User: What is the target?

Advisor: A bacterial protein containing a Nudix hydrolase domain.

User: Where does this 66-residue minibinder sit on it?

Target: MQMKLRTNVFDLWVFHKEKVEPEYLLFHTSQEKADKWFKGGRFWQNPGEFIADGEEVIDAIKRCLRDLNLTYKHIWVAEHTYIIYNSRRKNIEIIPVFAAEVEKKDEIPLSWENSEWGWYTADEVLKRIKFRGLKDGLHWTREYISENSAPLQELMLE

Starting binder: MFRTHSNRSAIKELAELLEESDDPGERAFLIEVLQEVLDWMEKNNASEEFIEMAKSVLRKYGVDVN

Folding the sequences together gives this model.
Amino acid sequence: MQMKLRTNVFDLWVFHKEKVEPEYLLFHTSQEKADKWFKGGRFWQNPGEFIADGEEVIDAIKRCLRDLNLTYKHIWVAEHTYIIYNSRRKNIEIIPVFAAEVEKKDEIPLSWENSEWGWYTADEVLKRIKFRGLKDGLHWTREYISENSAPLQELMLE
Amino acid sequence: MFRTHSNRSAIKELAELLEESDDPGERAFLIEVLQEVLDWMEKNNASEEFIEMAKSVLRKYGVDVN
């Protein structure tokens, strides 16, 4: 049998610029999810989400931000798409990367999946994330969007 | 990787895995995880939308939920 290709997910780098350096939203795996899903492994990750059947990607991004109680200023294409093998699903995922500039919030809703959240500078993010796909996504988000004084307007979705 | 951060995303991922699975043991495990997600949401006063999403999936697989 051929491996399936999954194209209904995306990564979202959520950041604010209310301080000298941009800070990015991360979530840390809850112990409950880690025990059930990752053999105890816990990870820091950026927000990610599904695109529902018949849903446009921009609307899925807005829904993701709404679920986090966040008010966006701009939504961007981060000029990056990447490919992974998902061992749980036994498939290939093609994952476009987006970025959202938001108003900083002091409370972010948690879920069963995550026990902790935080706003982190890029250096603090790089000390926390482990996966190459996330590191690459942060790199391109910084270069084209969050640390760019004049982002390409073609990358702005809203 | 399990690329979700919200209860909505967790429920959708579990529902998709359940739909794709032919293995009774895997299905039982996925149902157990979804029941844990539902329990968490009820204890933490998650939105009624997410709670009903989880219950709807569980009912599809024969789990009695209110």
């Amino acid at each position: 049998m051929q491996m399936k290709l999954r194209t209904n997910v995306f990564d979202l780098w959520v950041f604010h610029k209310e301080k000298v350096e941009p800070e990015y939203l991360l979530f840390h795996t809850s112990q409950e999810k880690a025990d059930k899903w990752f053999k105890g492994g816990r990870f820091w990750q950026n927000p990610g989400e599904f695109i529902a059947d018949g849903e446009e990607v921009i609307d899925a991004i807005k829904r993701c931000l709404r679920d986090l109680n966040l008010t966006y200023k701009h939504i961007w294409v981060a000029e990056h798409t990447y490919i992974i093998y998902n061992s749980r699903r036994k498939n290939i995922e093609i994952i476009p990367v987006f970025a959202a500039e938001v108003e900083k919030k002091d409370e972010i809703p948690l879920s069963w999946e995550n026990s902790e959240w935080g706003w982190y500078t890029a250096d603090e993010v790089l000390k926390r994330i482990k996966f190459r796909g996330l590191k690459d996504g942060l790199h391109w988000t910084r270069e084209y969007i969050s640390e760019n004084s004049a982002p390409l307007q073609e990358l702005m979705l809203e | 990787m399990f690329r979700t951060h919200s209860n909505r995303s967790a429920i959708k991922e579990l529902a998709e895995l359940l739909e794709e699975s032919d293995d009774p043991g895997e299905r039982a495990f996925l149902i157990e995880v979804l029941q844990e997600v539902l329990d968490w949401m009820e204890k933490n006063n998650a939105s009624e939308e997410f709670i009903e999403m989880a219950k709807s999936v569980l009912r599809k697989y024969g789990v009695d939920v209110n």

Advisor: Its N-terminal loop and first two helices cover a site with aromatic target residues, including Trp37, Phe50 and Trp112, and charged ones, including Lys36, Asp67 and Arg89. All structures and binding outcomes here are computed, not measured.

User: Binder Thr4 touches target Phe50 and Glu113, while His5 lies against target Phe27, Pro47 and Leu68 amid several hydrogen bonds. Would T4G+H5T outcompete the starting design?

Advisor: Yes, plausibly it would, and it becomes the incumbent, the base for further edits. Gly4's backbone hydrogen-bonds to target Asn114, and Thr5 keeps Phe27 and Pro47. Smaller residues may let the loop settle, as binder Arg3 gains a salt bridge to target Glu93.

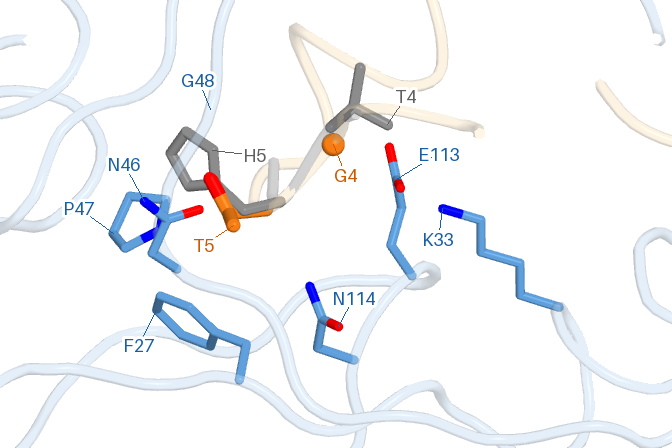
H5T and T4G near target Phe27, Pro47 and Asn114, with old side chains gray, new ones orange and target residues blue. These views use one predicted model apiece and draw its polar contacts as dashes; the text goes by what most predictions agree on, which may be fewer bonds.

User: Binder Phe2 touches target Lys33, Trp37 and Phe38, and Glu16 pairs with target Arg6 and Arg89. Is the binder worse after F2L+E16D?

Advisor: No, it is predicted to bind about the same, so the incumbent stays. Leu2 reaches only Trp37, while Asp16 keeps both salt bridges. The ring at position 2 seems dispensable.

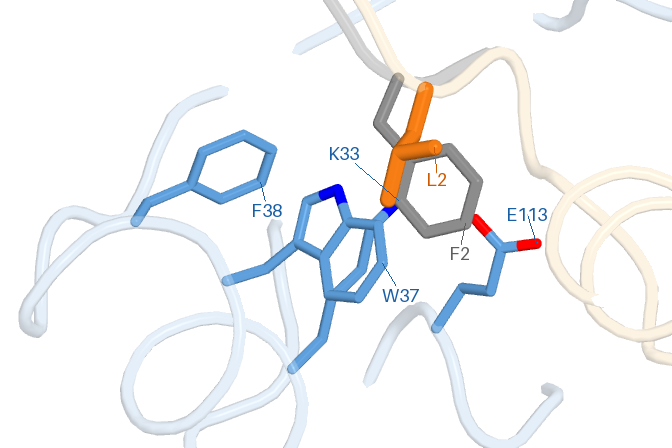
F2L beside target Lys33, Trp37 and Phe38.

User: Binder Val37 rests on target Trp112, and binder Phe50 grazes target Asp67. Good or bad for binding: V37Y+F50R?

Advisor: Very bad, by prediction, and the design is dropped. No reliable pose emerges. Tyrosine may crowd Trp112, or arginine may disturb the binder's fold.

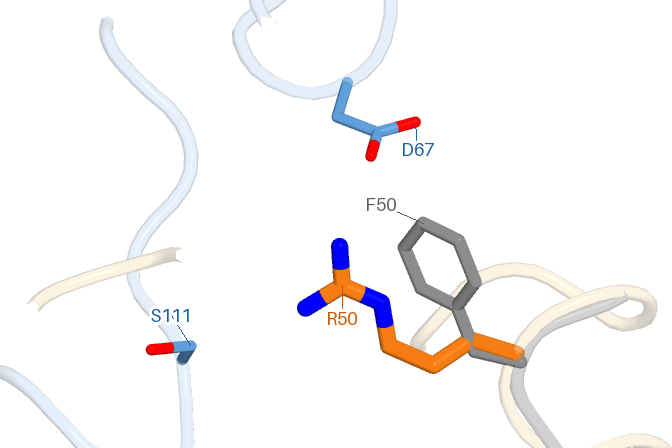
F50R overlaid on the earlier pose, near target Asp67 and Ser111.

User: Binder Gly4 bonds to target Asn114, and Leu30 touches target Trp37. Will the target be bound less tightly after G4E+L30A?

Advisor: Yes, far less tightly in the prediction, so the incumbent stands. The binder's placement is uncertain. Glutamate might clash with the target's nearby acids, and alanine removes hydrophobic bulk; either could be responsible.

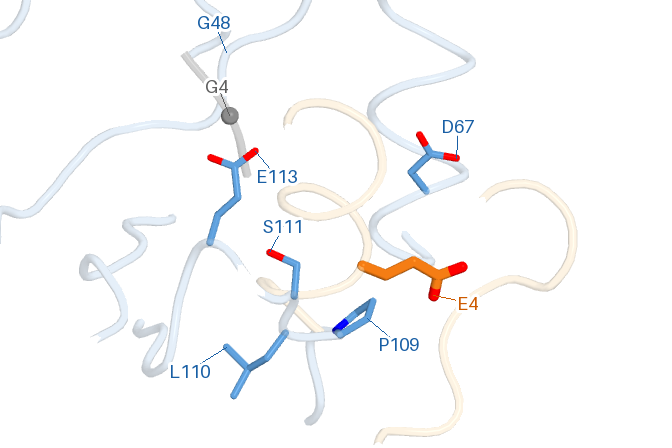
G4E overlaid on the earlier pose, near target Asp67, Ser111 and Glu113.

User: Binder Glu32 pairs with target Lys36, and Trp40 covers target Ser111 and Trp112. Would E32D+W40V bind less well than the incumbent?

Advisor: Yes, it is expected to bind far less well and is discarded. There is no trustworthy pose, but aspartate preserves the charge, whereas valine gives up a broad aromatic surface, making W40V the likelier cause.

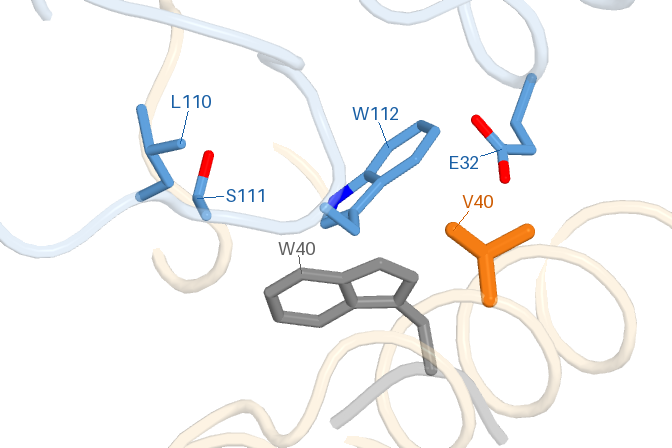
W40V beside target Leu110, Ser111 and Trp112.

User: Binder Asn7 touches target Ser111 and bonds to Trp112's backbone, while Glu36 pairs with target Lys36. N7Q+E36L: good idea or bad idea?

Advisor: Bad idea; predicted binding drops sharply, and the incumbent remains. The modelled arrangement is unreliable. Glutamine may be too long for that backbone bond, and leucine cannot form a salt bridge.

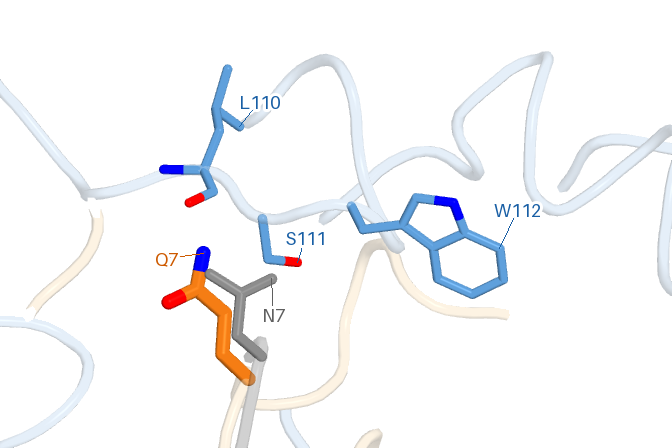
N7Q overlaid on the earlier pose, beside target Ser111 and Trp112.

User: Binder Gly4 still bonds to target Asn114, and Val37 meets target Trp112. Would G4R+V37I outcompete the incumbent?

Advisor: No, plausibly it would lose by a wide margin, so it is dropped. Again no pose is dependable. Both edits add bulk where room may be scarce, but their effects cannot be separated.

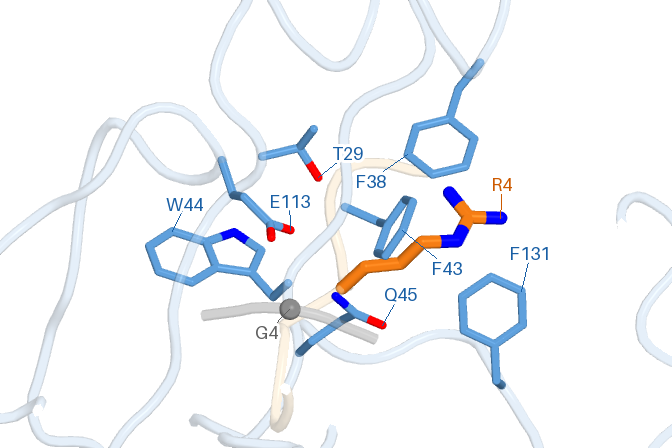
G4R overlaid on the earlier pose, near target Phe38, Gln45 and Glu113.

User: With binder Gly4 bonded to target Asn114 and Lys12 against target Phe50, is the binder worse after G4T+K12Q?

Advisor: No, predicted binding is about the same, and the incumbent stays. Thr4 contacts target Gln45, Phe50 and Glu113, and Gln12 retains Phe50. Glycine is thus not essential, hinting that H5T supplied the earlier gain.

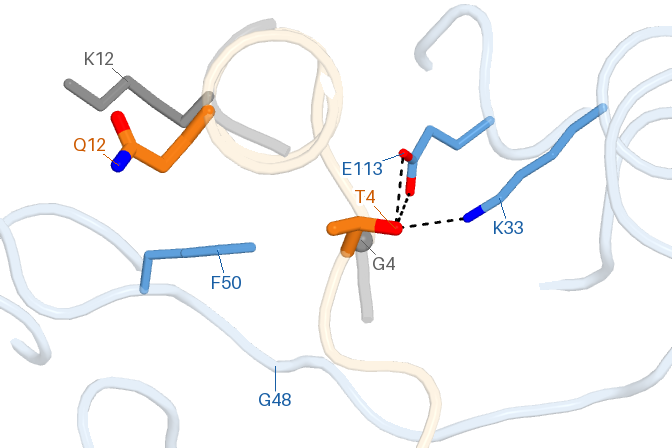
G4T and K12Q near target Phe50 and Glu113.

User: Binder Phe2 touches target Lys33, Trp37 and Phe38, and Leu17 touches target Trp37, Arg88 and Arg89. Good or bad for binding: F2R+L17M?

Advisor: Good, the prediction says, and this is the new incumbent. Arg2 shifts to target Phe43 and Phe131, while binder Met1 takes over Lys33 and Trp37. Met17 keeps leucine's partners. Arginine against aromatic rings or methionine's flexibility could explain the gain.

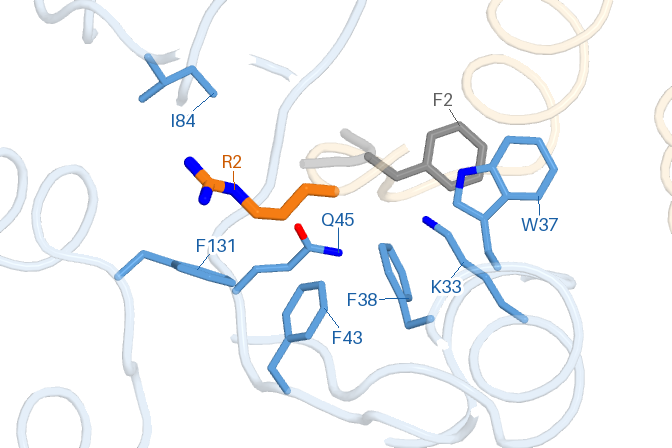
F2R near target Trp37, Phe43 and Phe131.

User: Binder Arg3 pairs with target Asp11 and Glu93 and bonds to Tyr82. Binder Glu13 pairs with target Arg6 and Arg89. Will the target be bound less tightly after R3M+E13H?

Advisor: Yes, less tightly as modelled, so neither edit is kept. Met3 moves to target Thr29, Phe38 and Gln45, and His13 only hydrogen-bonds to Arg6. Losing the salt bridges at both positions probably contributes.

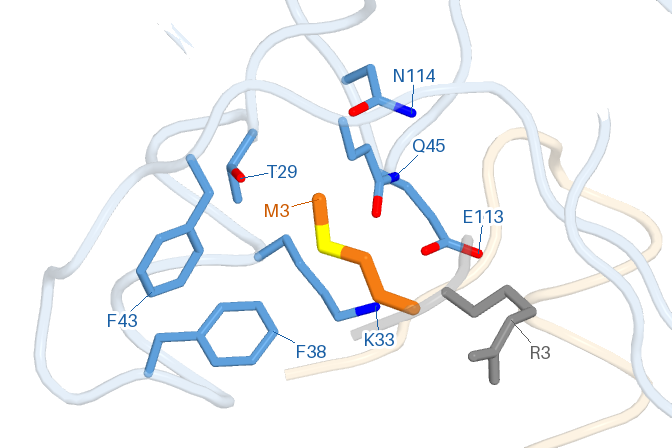
R3M near target Thr29, Phe38 and Gln45.

User: Binder Arg8 pairs with target Asp67 but sits close to target Arg63, and Ser9 touches target Phe50. Would R8F+S9A bind less well than the incumbent?

Advisor: No, it is predicted to bind better and becomes the incumbent. Phe8 nestles against target Phe50, Ala52 and Arg63, and Ala9 keeps Phe50. Replacing charge repulsion with aromatic packing may help, as may alanine's preference for helices.

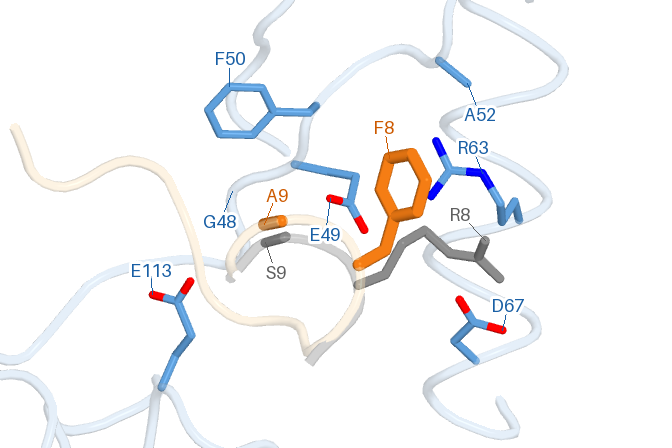
R8F and S9A near target Phe50, Ala52 and Arg63.

User: Binder Phe29 lies against target Lys36 and Trp37, and binder Phe50 against target Asp67. F29W+F50Y: good idea or bad idea?

Advisor: Good idea; predicted affinity rises, and both edits enter the incumbent. Trp29 offers the same partners a larger ring, and Tyr50 adds a hydrogen bond to Asp67. Either could account for it.

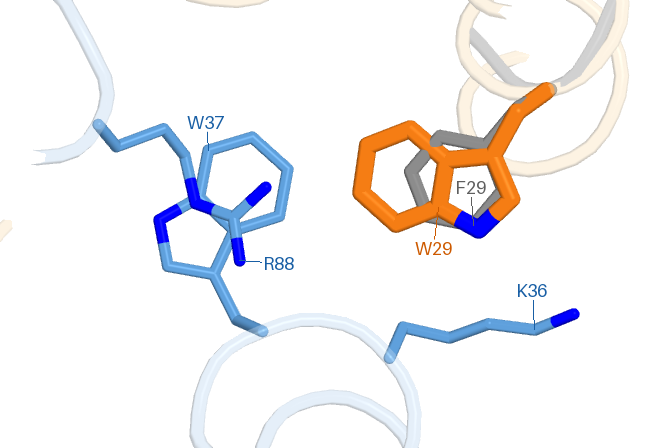
F29W beside target Lys36, Trp37 and Arg88.

User: Binder Phe8 touches target Phe50, Ala52 and Arg63, and Glu13 now rests against target Phe50 and Arg89. Would F8L+E13V outcompete the incumbent?

Advisor: No, plausibly it would lose badly, and it is set aside. Leu8 touches only target Glu49, Val13 trades Arg89 for Arg88, and binder Lys12 loses a salt bridge to target Asp53. The missing ring may matter, and valine suits helices poorly.

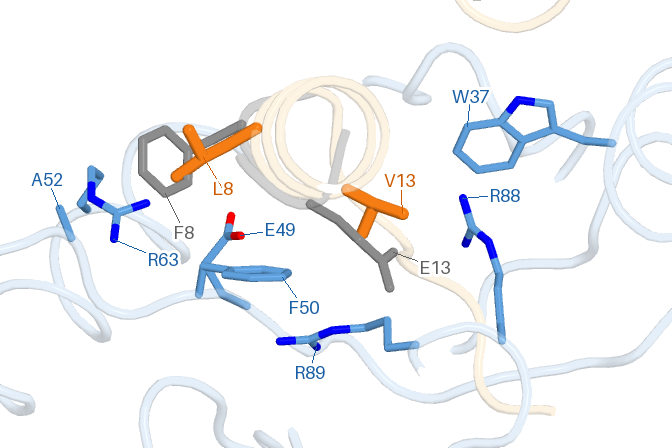
E13V and F8L near target Glu49, Phe50 and Arg88.

User: Binder Glu32 and Glu36 both pair with target Lys36. Is the binder worse after E32D+E36Q?

Advisor: No, it is expected to bind about the same, leaving the incumbent unchanged. Asp32 keeps its salt bridge, while Gln36 only brushes target Lys36 and Trp112. One acid seems sufficient, and tolerance of E32D points further to W40V in the earlier loss.

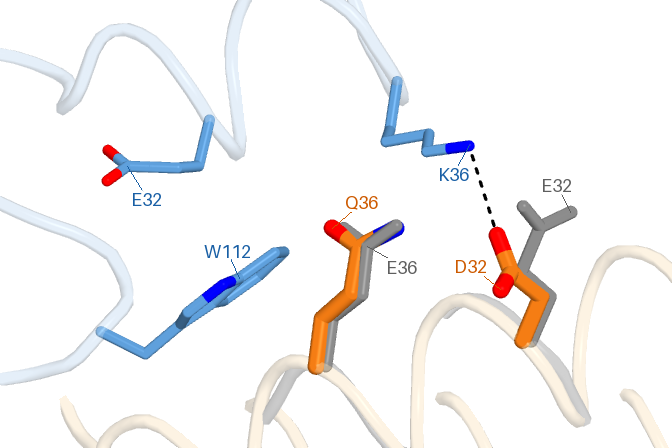
E36Q and E32D near target Lys36 and Trp112.

User: Binder Glu13 touches target Phe50 and Arg89, and Glu32 pairs with target Lys36. Good or bad for binding: E13K+E32D?

Advisor: Neither, by prediction, so the incumbent holds. Asp32 again keeps its bridge. Lys13 lies against target Trp37 and Phe50, perhaps offsetting repulsion from target Lys33. In this design, position 13 apparently needs no acid.

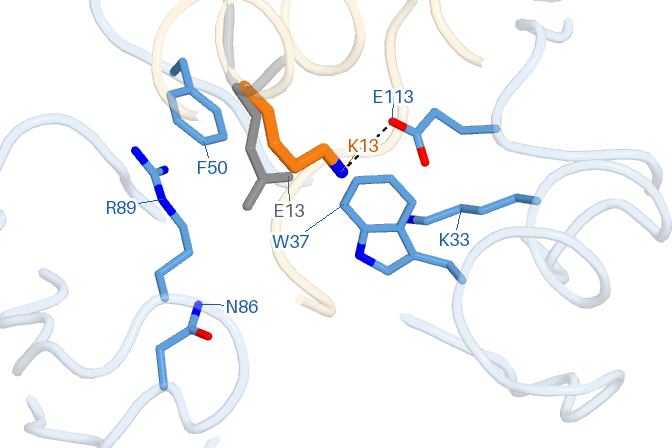
E13K near target Lys33, Trp37 and Phe50.

User: Binder Ser6 bonds to target Glu49. Binder Glu16 pairs with target Arg6 and Arg89, bonds to Asn8 and touches Phe50. Will the target be bound less tightly after S6F+E16F?

Advisor: Yes, far less tightly in the model, and the design is dropped. Phe6 reaches target Cys64 and Leu68, and Phe16 touches Arg6 and Phe50. Those contacts seemingly cannot replace the lost polar bonds, and binder Lys12 and Glu20 also lose their bridges to target Asp53 and Arg89.

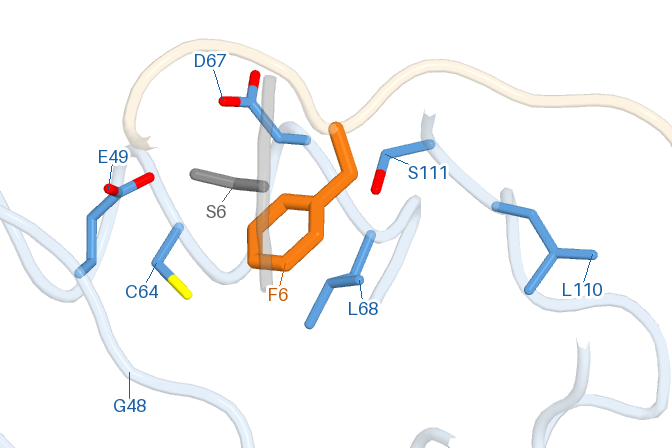
S6F near target Glu49, Cys64 and Leu68.

User: Which design is best overall?

Advisor: The one carrying F2R+T4G+H5T+R8F+S9A+L17M+F29W+F50Y. It is predicted to bind far better than the start, with a confidently modelled interface.

Final binder: MRRGTSNFAAIKELAEMLEESDDPGERAWLIEVLQEVLDWMEKNNASEEYIEMAKSVLRKYGVDVN

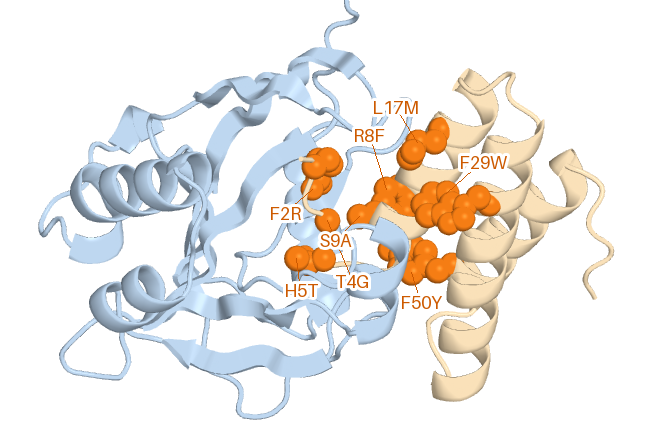
The whole final complex, with the target pale blue, the binder pale orange and side chains that differ from the start as orange spheres.

User: What does this target want from a binder?

Advisor: The predictions favor a compact loop, with glycine or threonine at binder position 4 and Thr5 against target Phe27 and Pro47. They favor Phe8 and Ala9 at target Phe50, Met17 and Trp29 around target Trp37, Val37 and Trp40 at target Trp112, and Tyr50 bonding to target Asp67. Binder Ser6 and Asn7 supply short-reach hydrogen bonds, and acids at 16 and 32 meet the target's arginines and Lys36. Arg2 and Arg3 show no target contacts in the final model, so their roles are uncertain.

The predictions disfavor long charged residues at binder position 4, extra bulk at 6, 7 or 37, smaller side chains at 8, 30 or 40, and losing the acid at 16. These edits all came in pairs, so each individual preference is an inference.